A tyrosine in a loop of thioredoxin-dependent peroxiredoxin, next to a methionine, is the most distinctive residue of the site approached here by a nanobody (VHH). All structures and binding outcomes described below are computed predictions, and none has been measured.

Target sequence: MPDTLTETGQTAPDFTLPRDDGAPVTLSAQRPAPVVLYFYPKDDTSGCTKEAIAFSGLLAEFEAAGARVFGISKDSLAKHGKFRSKHELSVPLLSDEDGDVCERYGVWVEKSMYGKRFMGIERATVLIDGTGRIARIWRKVKVPGHAEEVLEAVRAL

Starting nanobody sequence: EVQLVESGGGLVQPGGSLTLSCAASGFTFDDVDTAWYRQAPGKKRELVAGISSDGDEFYMDSVKGRFTISRDNAKNSVYLQMNSLRAEDTAVYYCATRNPKNLFSYDGDENPLWGQGTLVTVSS

Predicted complex (target, then binder):
Amino acid sequence: MPDTLTETGQTAPDFTLPRDDGAPVTLSAQRPAPVVLYFYPKDDTSGCTKEAIAFSGLLAEFEAAGARVFGISKDSLAKHGKFRSKHELSVPLLSDEDGDVCERYGVWVEKSMYGKRFMGIERATVLIDGTGRIARIWRKVKVPGHAEEVLEAVRAL
Amino acid sequence: EVQLVESGGGLVQPGGSLTLSCAASGFTFDDVDTAWYRQAPGKKRELVAGISSDGDEFYMDSVKGRFTISRDNAKNSVYLQMNSLRAEDTAVYYCATRNPKNLFSYDGDENPLWGQGTLVTVSS
Repeated sequence: MPDTLTETGQTAPDFTLPRDDGAPVTLSAQRPAPVVLYFYPKDDTSGCTKEAIAFSGLLAEFEAAGARVFGISKDSLAKHGKFRSKHELSVPLLSDEDGDVCERYGVWVEKSMYGKRFMGIERATVLIDGTGRIARIWRKVKVPGHAEEVLEAVRAL
Repeated sequence: EVQLVESGGGLVQPGGSLTLSCAASGFTFDDVDTAWYRQAPGKKRELVAGISSDGDEFYMDSVKGRFTISRDNAKNSVYLQMNSLRAEDTAVYYCATRNPKNLFSYDGDENPLWGQGTLVTVSS
């Protein structure tokens, strides 16, 4: 496994990923702003759509608290663009299609369904503080109420 | 009344395409995993492809690259797009769902709901 760097208190792995509606995003360039990274399995599915809408609906409050929010999946930029347009999303979306960020954050995991094993993204959220250290990790996220919980955690930094 | 209804089967030539649909009534696909199975004459029913409530997709090797599973929650339907069809794809195709709390385990579970099936025949 790539690392133990996805523990609280550790420096979050740095990366640069393409963004569907803007310039590529480098994590370390966001300092001293806190950063919320939410990892989700796939564009335009029920849970992922509800999650993206929830973060979009609170985006102004995250920004007022000084934080940046990014959604990450392995979908292409073209798919992110369609997803954004279809649901009028405002949260920035980053593509790990050609990257290894999901792997380095430990959220690219083996799943099993109908006796078939396959790799996929675990729904997870990582809060990174203004010094670039992981302040909190949510794993196996259940979407109802989650974006609100993350906002509360940002405000408590 | 809880049921699944498959549609879209028919006769097609090798190399052709079909789209199968699975519509749910009495429940929603939002929180359940769904799979397509098929059964050729004289064979056991076999898994073809699946889609989780979170949108993870998988495909058995025999159909990977040719078939695409998808879900449209607004229409409460799951689809199987079948391209580059071959004679060995001839079968009755069924959709099936499972209880959402069993997303990562199939041990001991019954398949609680099947559709009636839709026949796909690939022949010259």

Numbering is sequential along each chain and follows no antibody scheme. In the starting design, which is the first lead, target Tyr114 is surrounded by binder Asp33 and Ala35 (CDR1), Leu47 (framework), Phe58 (CDR2) and Arg98 (CDR3). Binder Asp33, Ser52 and Phe58 lie against target Met113, while the CDR2 residues Asp54, Asp56 and Glu57 form salt bridges with target Arg123, Lys111 and Lys42, respectively. All replacements are in the binder.

Taken alone, p.Asp56Tyr is predicted to bind the target more tightly than the starting design. The aspartate pairs with target Lys111 and touches Phe118. The tyrosine still contacts both, reaches target Pro41, Lys42 and Gly120, and hydrogen-bonds to the backbone of Pro41 and Ile121. Binder Asp54 takes over the salt bridge to target Lys111, giving up its bonds to Thr45 and Arg123, and binder Glu57 loses its pairing with target Lys42. The new packing and hydrogen bonds appear to outweigh these losses, and the variant becomes the current lead.

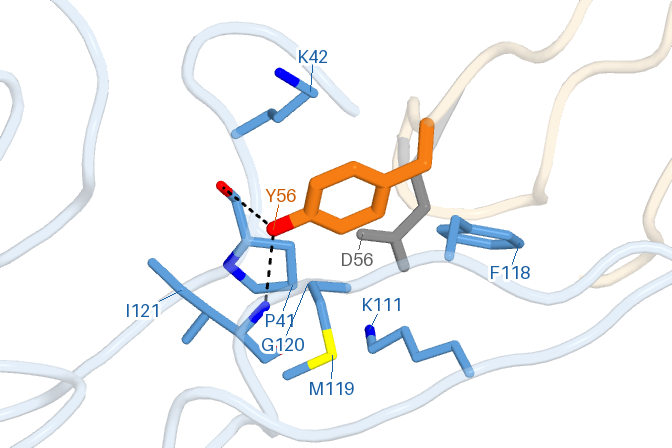
The p.Asp56Tyr replacement, with the old side chain in gray, the new one in orange and target residues, including Pro41, Lys111, Phe118 and Ile121, in blue. Throughout, dashed lines are the polar contacts of just the one model drawn; only those that persist from model to model count as bonds in the text.

What p.Tyr56Ser produces is much weaker predicted binding. No reliable bound arrangement emerges. Serine keeps a hydroxyl but is probably too short to reach the target backbone at Pro41 and Ile121 or to fill the space the ring occupies.

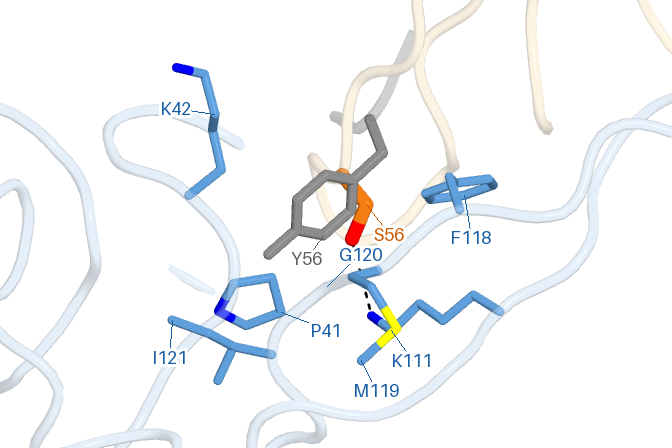
The p.Tyr56Ser replacement near target Pro41, Lys42, Phe118 and Ile121.

The computed outcome of p.Ile51Leu + p.Asp54His + p.Arg98Trp for engagement of the target is a large loss. In the current lead, binder Ile51 grazes target Met113, Asp54 pairs with target Lys111, and Arg98 makes a backbone hydrogen bond to target Tyr114. The variant cannot be placed with confidence. Removal of the acidic partner of Lys111 is a plausible cause, although the three replacements are not separated.

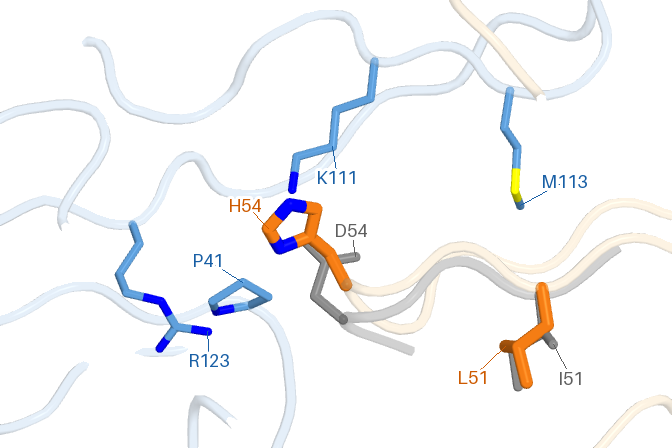
The p.Asp54His and p.Ile51Leu replacements laid onto the earlier design's pose, with target Pro41, Lys111, Met113 and Arg123.

Taken as a whole, the p.Asp33Asn + p.Asp54Glu + p.Leu103Pro variant is expected to bind more tightly than the current lead. Binder Asn33 retains contact with target Met113 and the backbone hydrogen bond to Tyr114, but no longer packs against that tyrosine. Glu54, like the shorter aspartate, meets target Pro41 and Lys111. CDR3 position 103 makes no persistent contact before or after, and binder Arg98 loses its hydrogen bond to target Tyr114. These contacts do not explain the gain. All three replacements are carried forward.

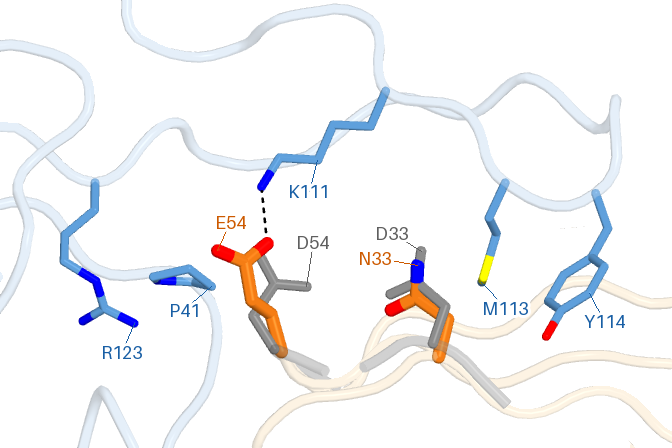
The p.Asp54Glu and p.Asp33Asn replacements with target Pro41, Lys111, Met113 and Tyr114.

What p.Phe29Ile + p.Ser52Glu + p.Phe58Leu yields in the model is weaker binding. Binder position 29 has no stable contact with the target in either form. Glu52 keeps the serine's contact with target Met113, adds Phe118 and pairs with Lys111, while binder Glu54 switches from that lysine to target Arg123. Leu58 holds target Met113 and Lys116 but releases Tyr114, to which binder Thr34 gains a backbone hydrogen bond. Either the rearranged charges or the altered packing could be responsible.

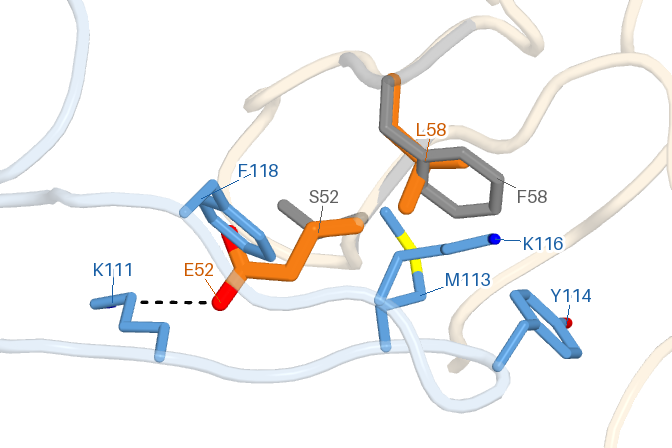
The p.Phe58Leu and p.Ser52Glu replacements with target Lys111, Met113, Tyr114, Lys116 and Phe118.

For p.Ser52Glu + p.Ser53Tyr + p.Asp107Glu, the predicted outcome is a large loss of engagement. Binder Glu52 again pairs with target Lys111, and Glu54 gains a salt bridge to target Arg123. Tyr53 loses the serine's faint contact with target Thr45, and in CDR3, Glu107 fails to rest against target Tyr114 as the aspartate does. The added salt bridges evidently do not compensate for the combined changes.

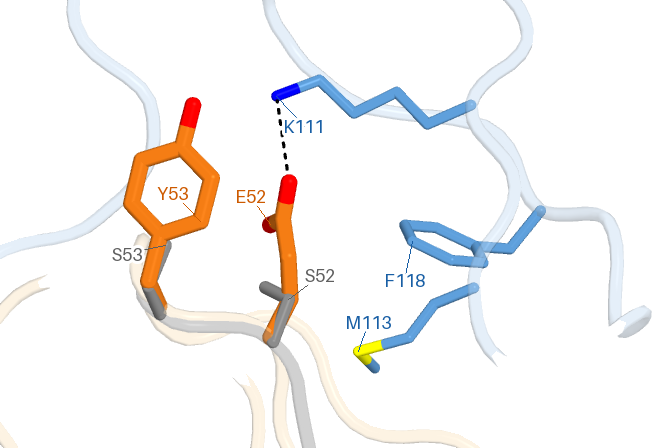
The p.Ser52Glu and p.Ser53Tyr replacements with target Lys111, Met113 and Phe118.

Taken together, p.Thr34Phe + p.Ala96Val + p.Gly108Trp give a variant predicted to bind less tightly than the current lead. Binder position 34 remains at the fringe of target Tyr114. In CDR3, Val96 and Trp108 both press against that tyrosine, but the backbone hydrogen bond made by Ala96 disappears. Extra bulk around the tyrosine may be a poor exchange for this bond.

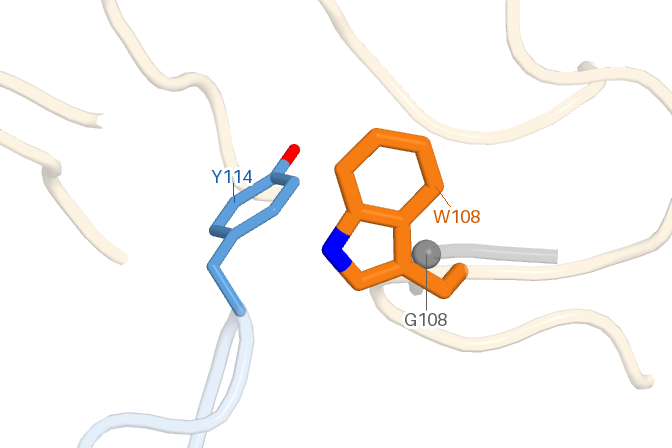
The p.Gly108Trp replacement beside target Tyr114.

What p.Ser52Glu produces by itself is weaker modelled binding. The glutamate preserves contact with target Met113 and takes Lys111 from binder Glu54, which turns to target Arg123. Binder Tyr37 also gains contact with target Tyr114. All three variants carrying Glu52 fare worse, which suggests that a long, charged side chain is ill suited to a position between the target methionine and acidic binder Glu54, even when it finds a salt bridge.

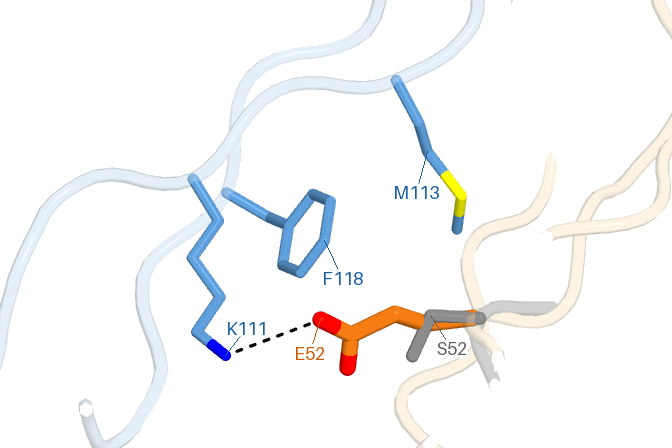
The p.Ser52Glu replacement with target Lys111, Met113 and Phe118.

The expected outcome of p.Asn33Leu for target engagement is a large loss. The asparagine lies against target Met113 and makes a backbone hydrogen bond to Tyr114, whereas the leucine variant has no dependable pose. The two side chains are similar in size, so the position probably needs the polarity or flat end group that asparagine and aspartate share.

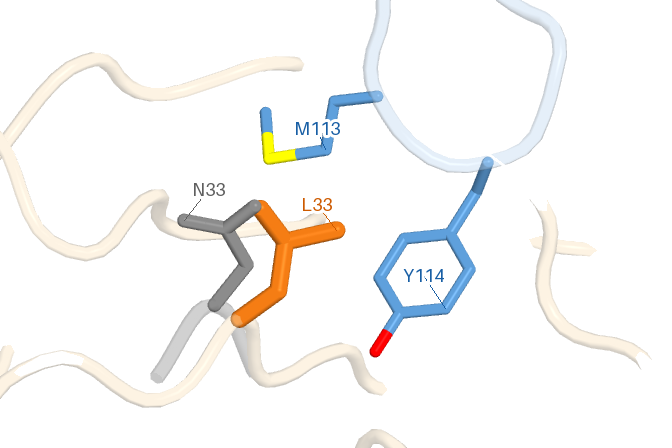
The p.Asn33Leu replacement beside target Met113 and Tyr114.

On its own, the p.Thr97Tyr variant is computed to bind less tightly than the current lead. The CDR3 threonine just brushes target Tyr114, and the new tyrosine makes no lasting contact, although binder Arg98 now lies against Tyr114. These small shifts leave the loss unexplained.

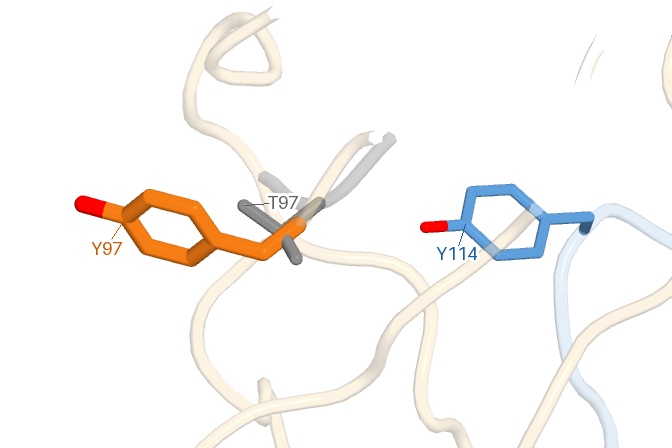
The p.Thr97Tyr replacement with target Tyr114.

What p.Thr34Leu + p.Tyr56Leu + p.Asp107Met brings about is far weaker predicted binding. No well-defined complex is obtained. Leucine cannot reproduce the side-chain hydrogen bonds from binder Tyr56 to target Pro41 and Ile121, a likely contributor. The changes at binder Thr34 and Asp107, both near target Tyr114, may add to the effect.

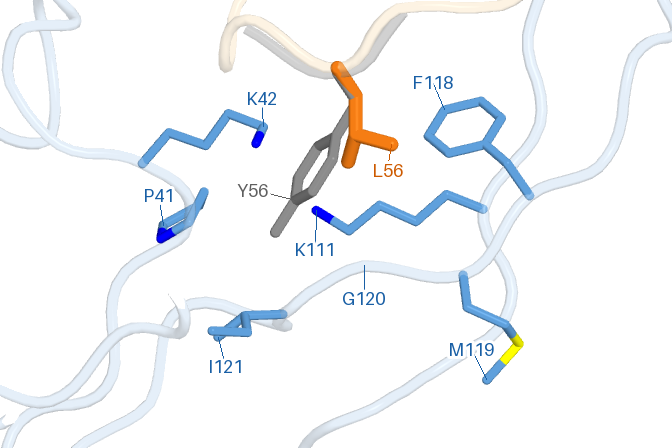
The p.Tyr56Leu replacement laid onto the earlier design's pose, near target Pro41, Lys42, Phe118 and Ile121.

The modelled outcome of p.Asn33Tyr + p.Asp107Val + p.Gly108Tyr is a large loss of engagement. In the current lead all three positions border target Tyr114, through a hydrogen bond, packing and a marginal contact, respectively. The variant finds no convincing placement, possibly because two new aromatic rings crowd the target loop, though no single replacement can be blamed.

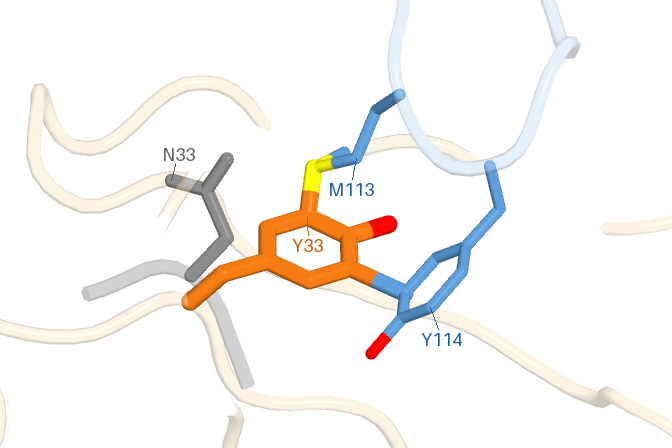
The p.Asn33Tyr replacement beside target Met113 and Tyr114.

Taken alone, p.Tyr56Met is expected to bind far less tightly than the current lead. Its position on the target is uncertain. Methionine is long and hydrophobic but has neither the ring that lies among target Pro41, Lys42 and Phe118 nor the hydroxyl, so hydrophobic bulk seems insufficient here.

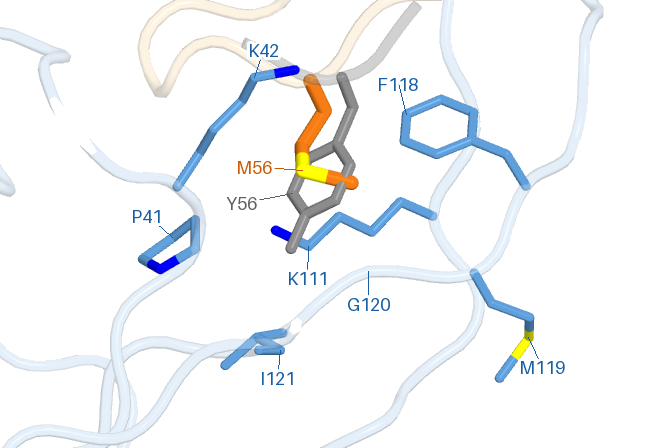
The p.Tyr56Met replacement near target Pro41, Lys42, Phe118 and Ile121.

What p.Phe58Tyr produces is essentially unaltered predicted binding. The phenylalanine contacts target Met113, Tyr114 and Lys116, whereas the tyrosine keeps only Lys116, which binder Leu47 now also reaches. The position appears to tolerate some change in packing. The replacement is not carried forward.

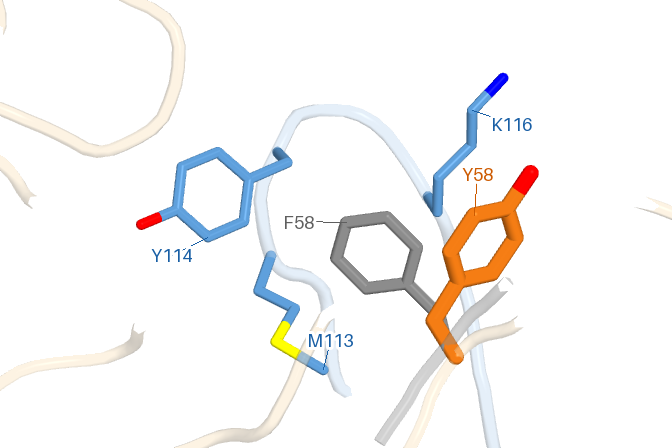
The p.Phe58Tyr replacement with target Met113, Tyr114 and Lys116.

For p.Gly55Leu + p.Arg98Lys + p.Asp107Tyr, the computed outcome is a large loss of engagement. In the current lead, binder Gly55 skirts target Lys42 and Thr45, while binder Arg98 grazes target Tyr114 and binder Asp107 rests against it. The variant gives no trustworthy complex. Losing the glycine could distort the CDR2 turn that presents Tyr56, and a ring at position 107 could crowd the target loop, but neither effect is isolated.

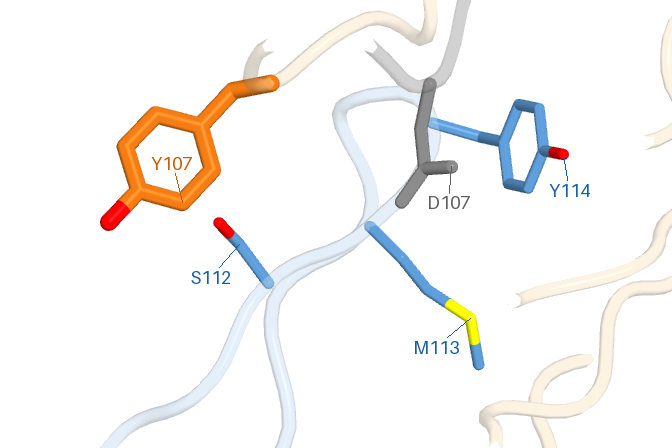
The p.Asp107Tyr replacement laid onto the earlier design's pose, with target Ser112, Met113 and Tyr114.

As a set, p.Thr34Met + p.Phe58Leu + p.Arg98Pro is predicted to bind more tightly than the current lead. Binder Leu58 keeps target Met113 and Lys116 and exchanges Tyr114 for Phe118. In the binder framework, Tyr37 gains contact with target Tyr114 and Leu47 with target Lys116. Met34 and Pro98, like their predecessors, only graze the target tyrosine. A better overall fit around the loop is plausible, but Leu58 also occurs in an earlier variant that fares worse, so the credit belongs to the combination. This variant becomes the current lead.

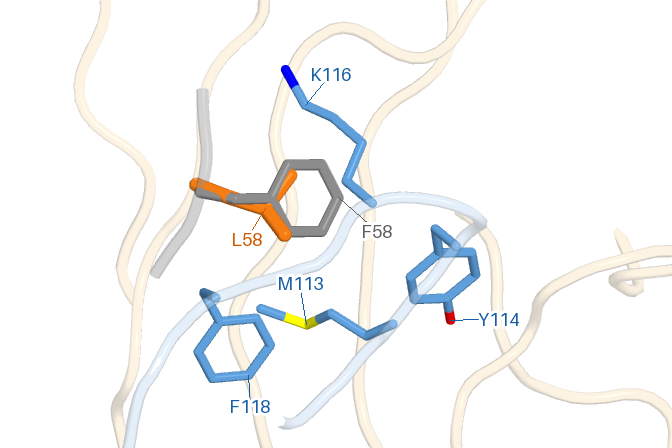
The p.Phe58Leu replacement with target Met113, Tyr114, Lys116 and Phe118.

What p.Tyr56Val gives is much weaker modelled binding. Valine touches only target Phe118, forfeiting the packing against Pro41, Lys42 and Gly120 and the hydrogen bonds to the target backbone. As with the other residues tried here, the likely deficit is the tyrosine's combination of reach, ring and hydroxyl.

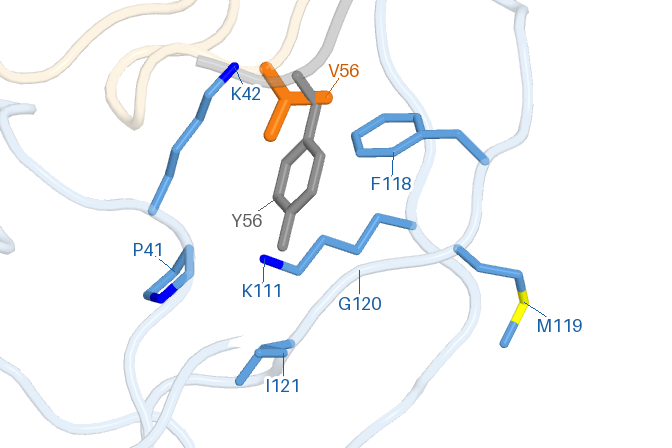
The p.Tyr56Val replacement near target Pro41, Lys42, Phe118 and Gly120.

The best design overall carries p.Asp33Asn + p.Thr34Met + p.Asp54Glu + p.Asp56Tyr + p.Phe58Leu + p.Arg98Pro + p.Leu103Pro. It is predicted to bind far better than the starting design, and its interface is modelled with moderate confidence.

Final nanobody sequence: EVQLVESGGGLVQPGGSLTLSCAASGFTFDDVNMAWYRQAPGKKRELVAGISSEGYELYMDSVKGRFTISRDNAKNSVYLQMNSLRAEDTAVYYCATPNPKNPFSYDGDENPLWGQGTLVTVSS

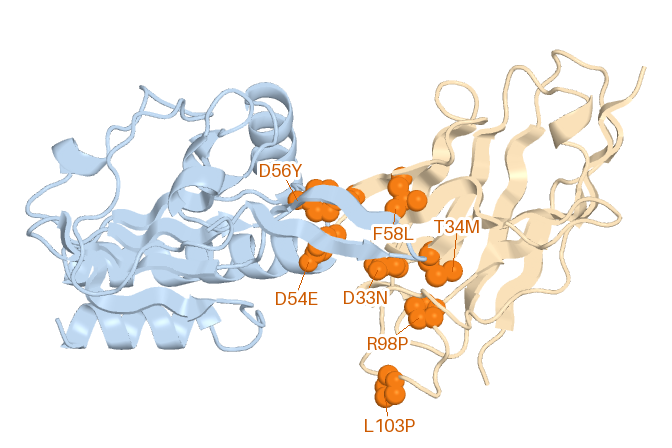
The whole final complex, with the target in pale blue, the binder in pale orange and side chains that differ from the start as orange spheres.

The predictions favor a binder that holds two adjoining parts of this target. At the first, tyrosine at binder position 56 packs among target Pro41, Lys42, Phe118 and Gly120 and hydrogen-bonds to the backbone of Pro41 and Ile121, while an acidic residue at binder position 54 pairs with target Lys111. At the second, target Met113 and Tyr114 are enclosed by a compact polar residue at binder position 33, small residues at 35, 52 and 96, framework Tyr37 and Leu47, and Asp107, with positions 33, 96 and 107 supplying backbone hydrogen bonds to the tyrosine. Binder position 58 accepts leucine or an aromatic ring against target Lys116, and binder Asp30 adds a hydrogen bond to target Ser46.

The predictions disfavor small or aliphatic substitutes for binder Tyr56, leucine at 33, glutamate at 52 and tyrosine at 97. Large aromatic residues added around target Tyr114 also fare poorly in combination. Close fit and backbone hydrogen bonding appear to count for more at this site than additional salt bridges.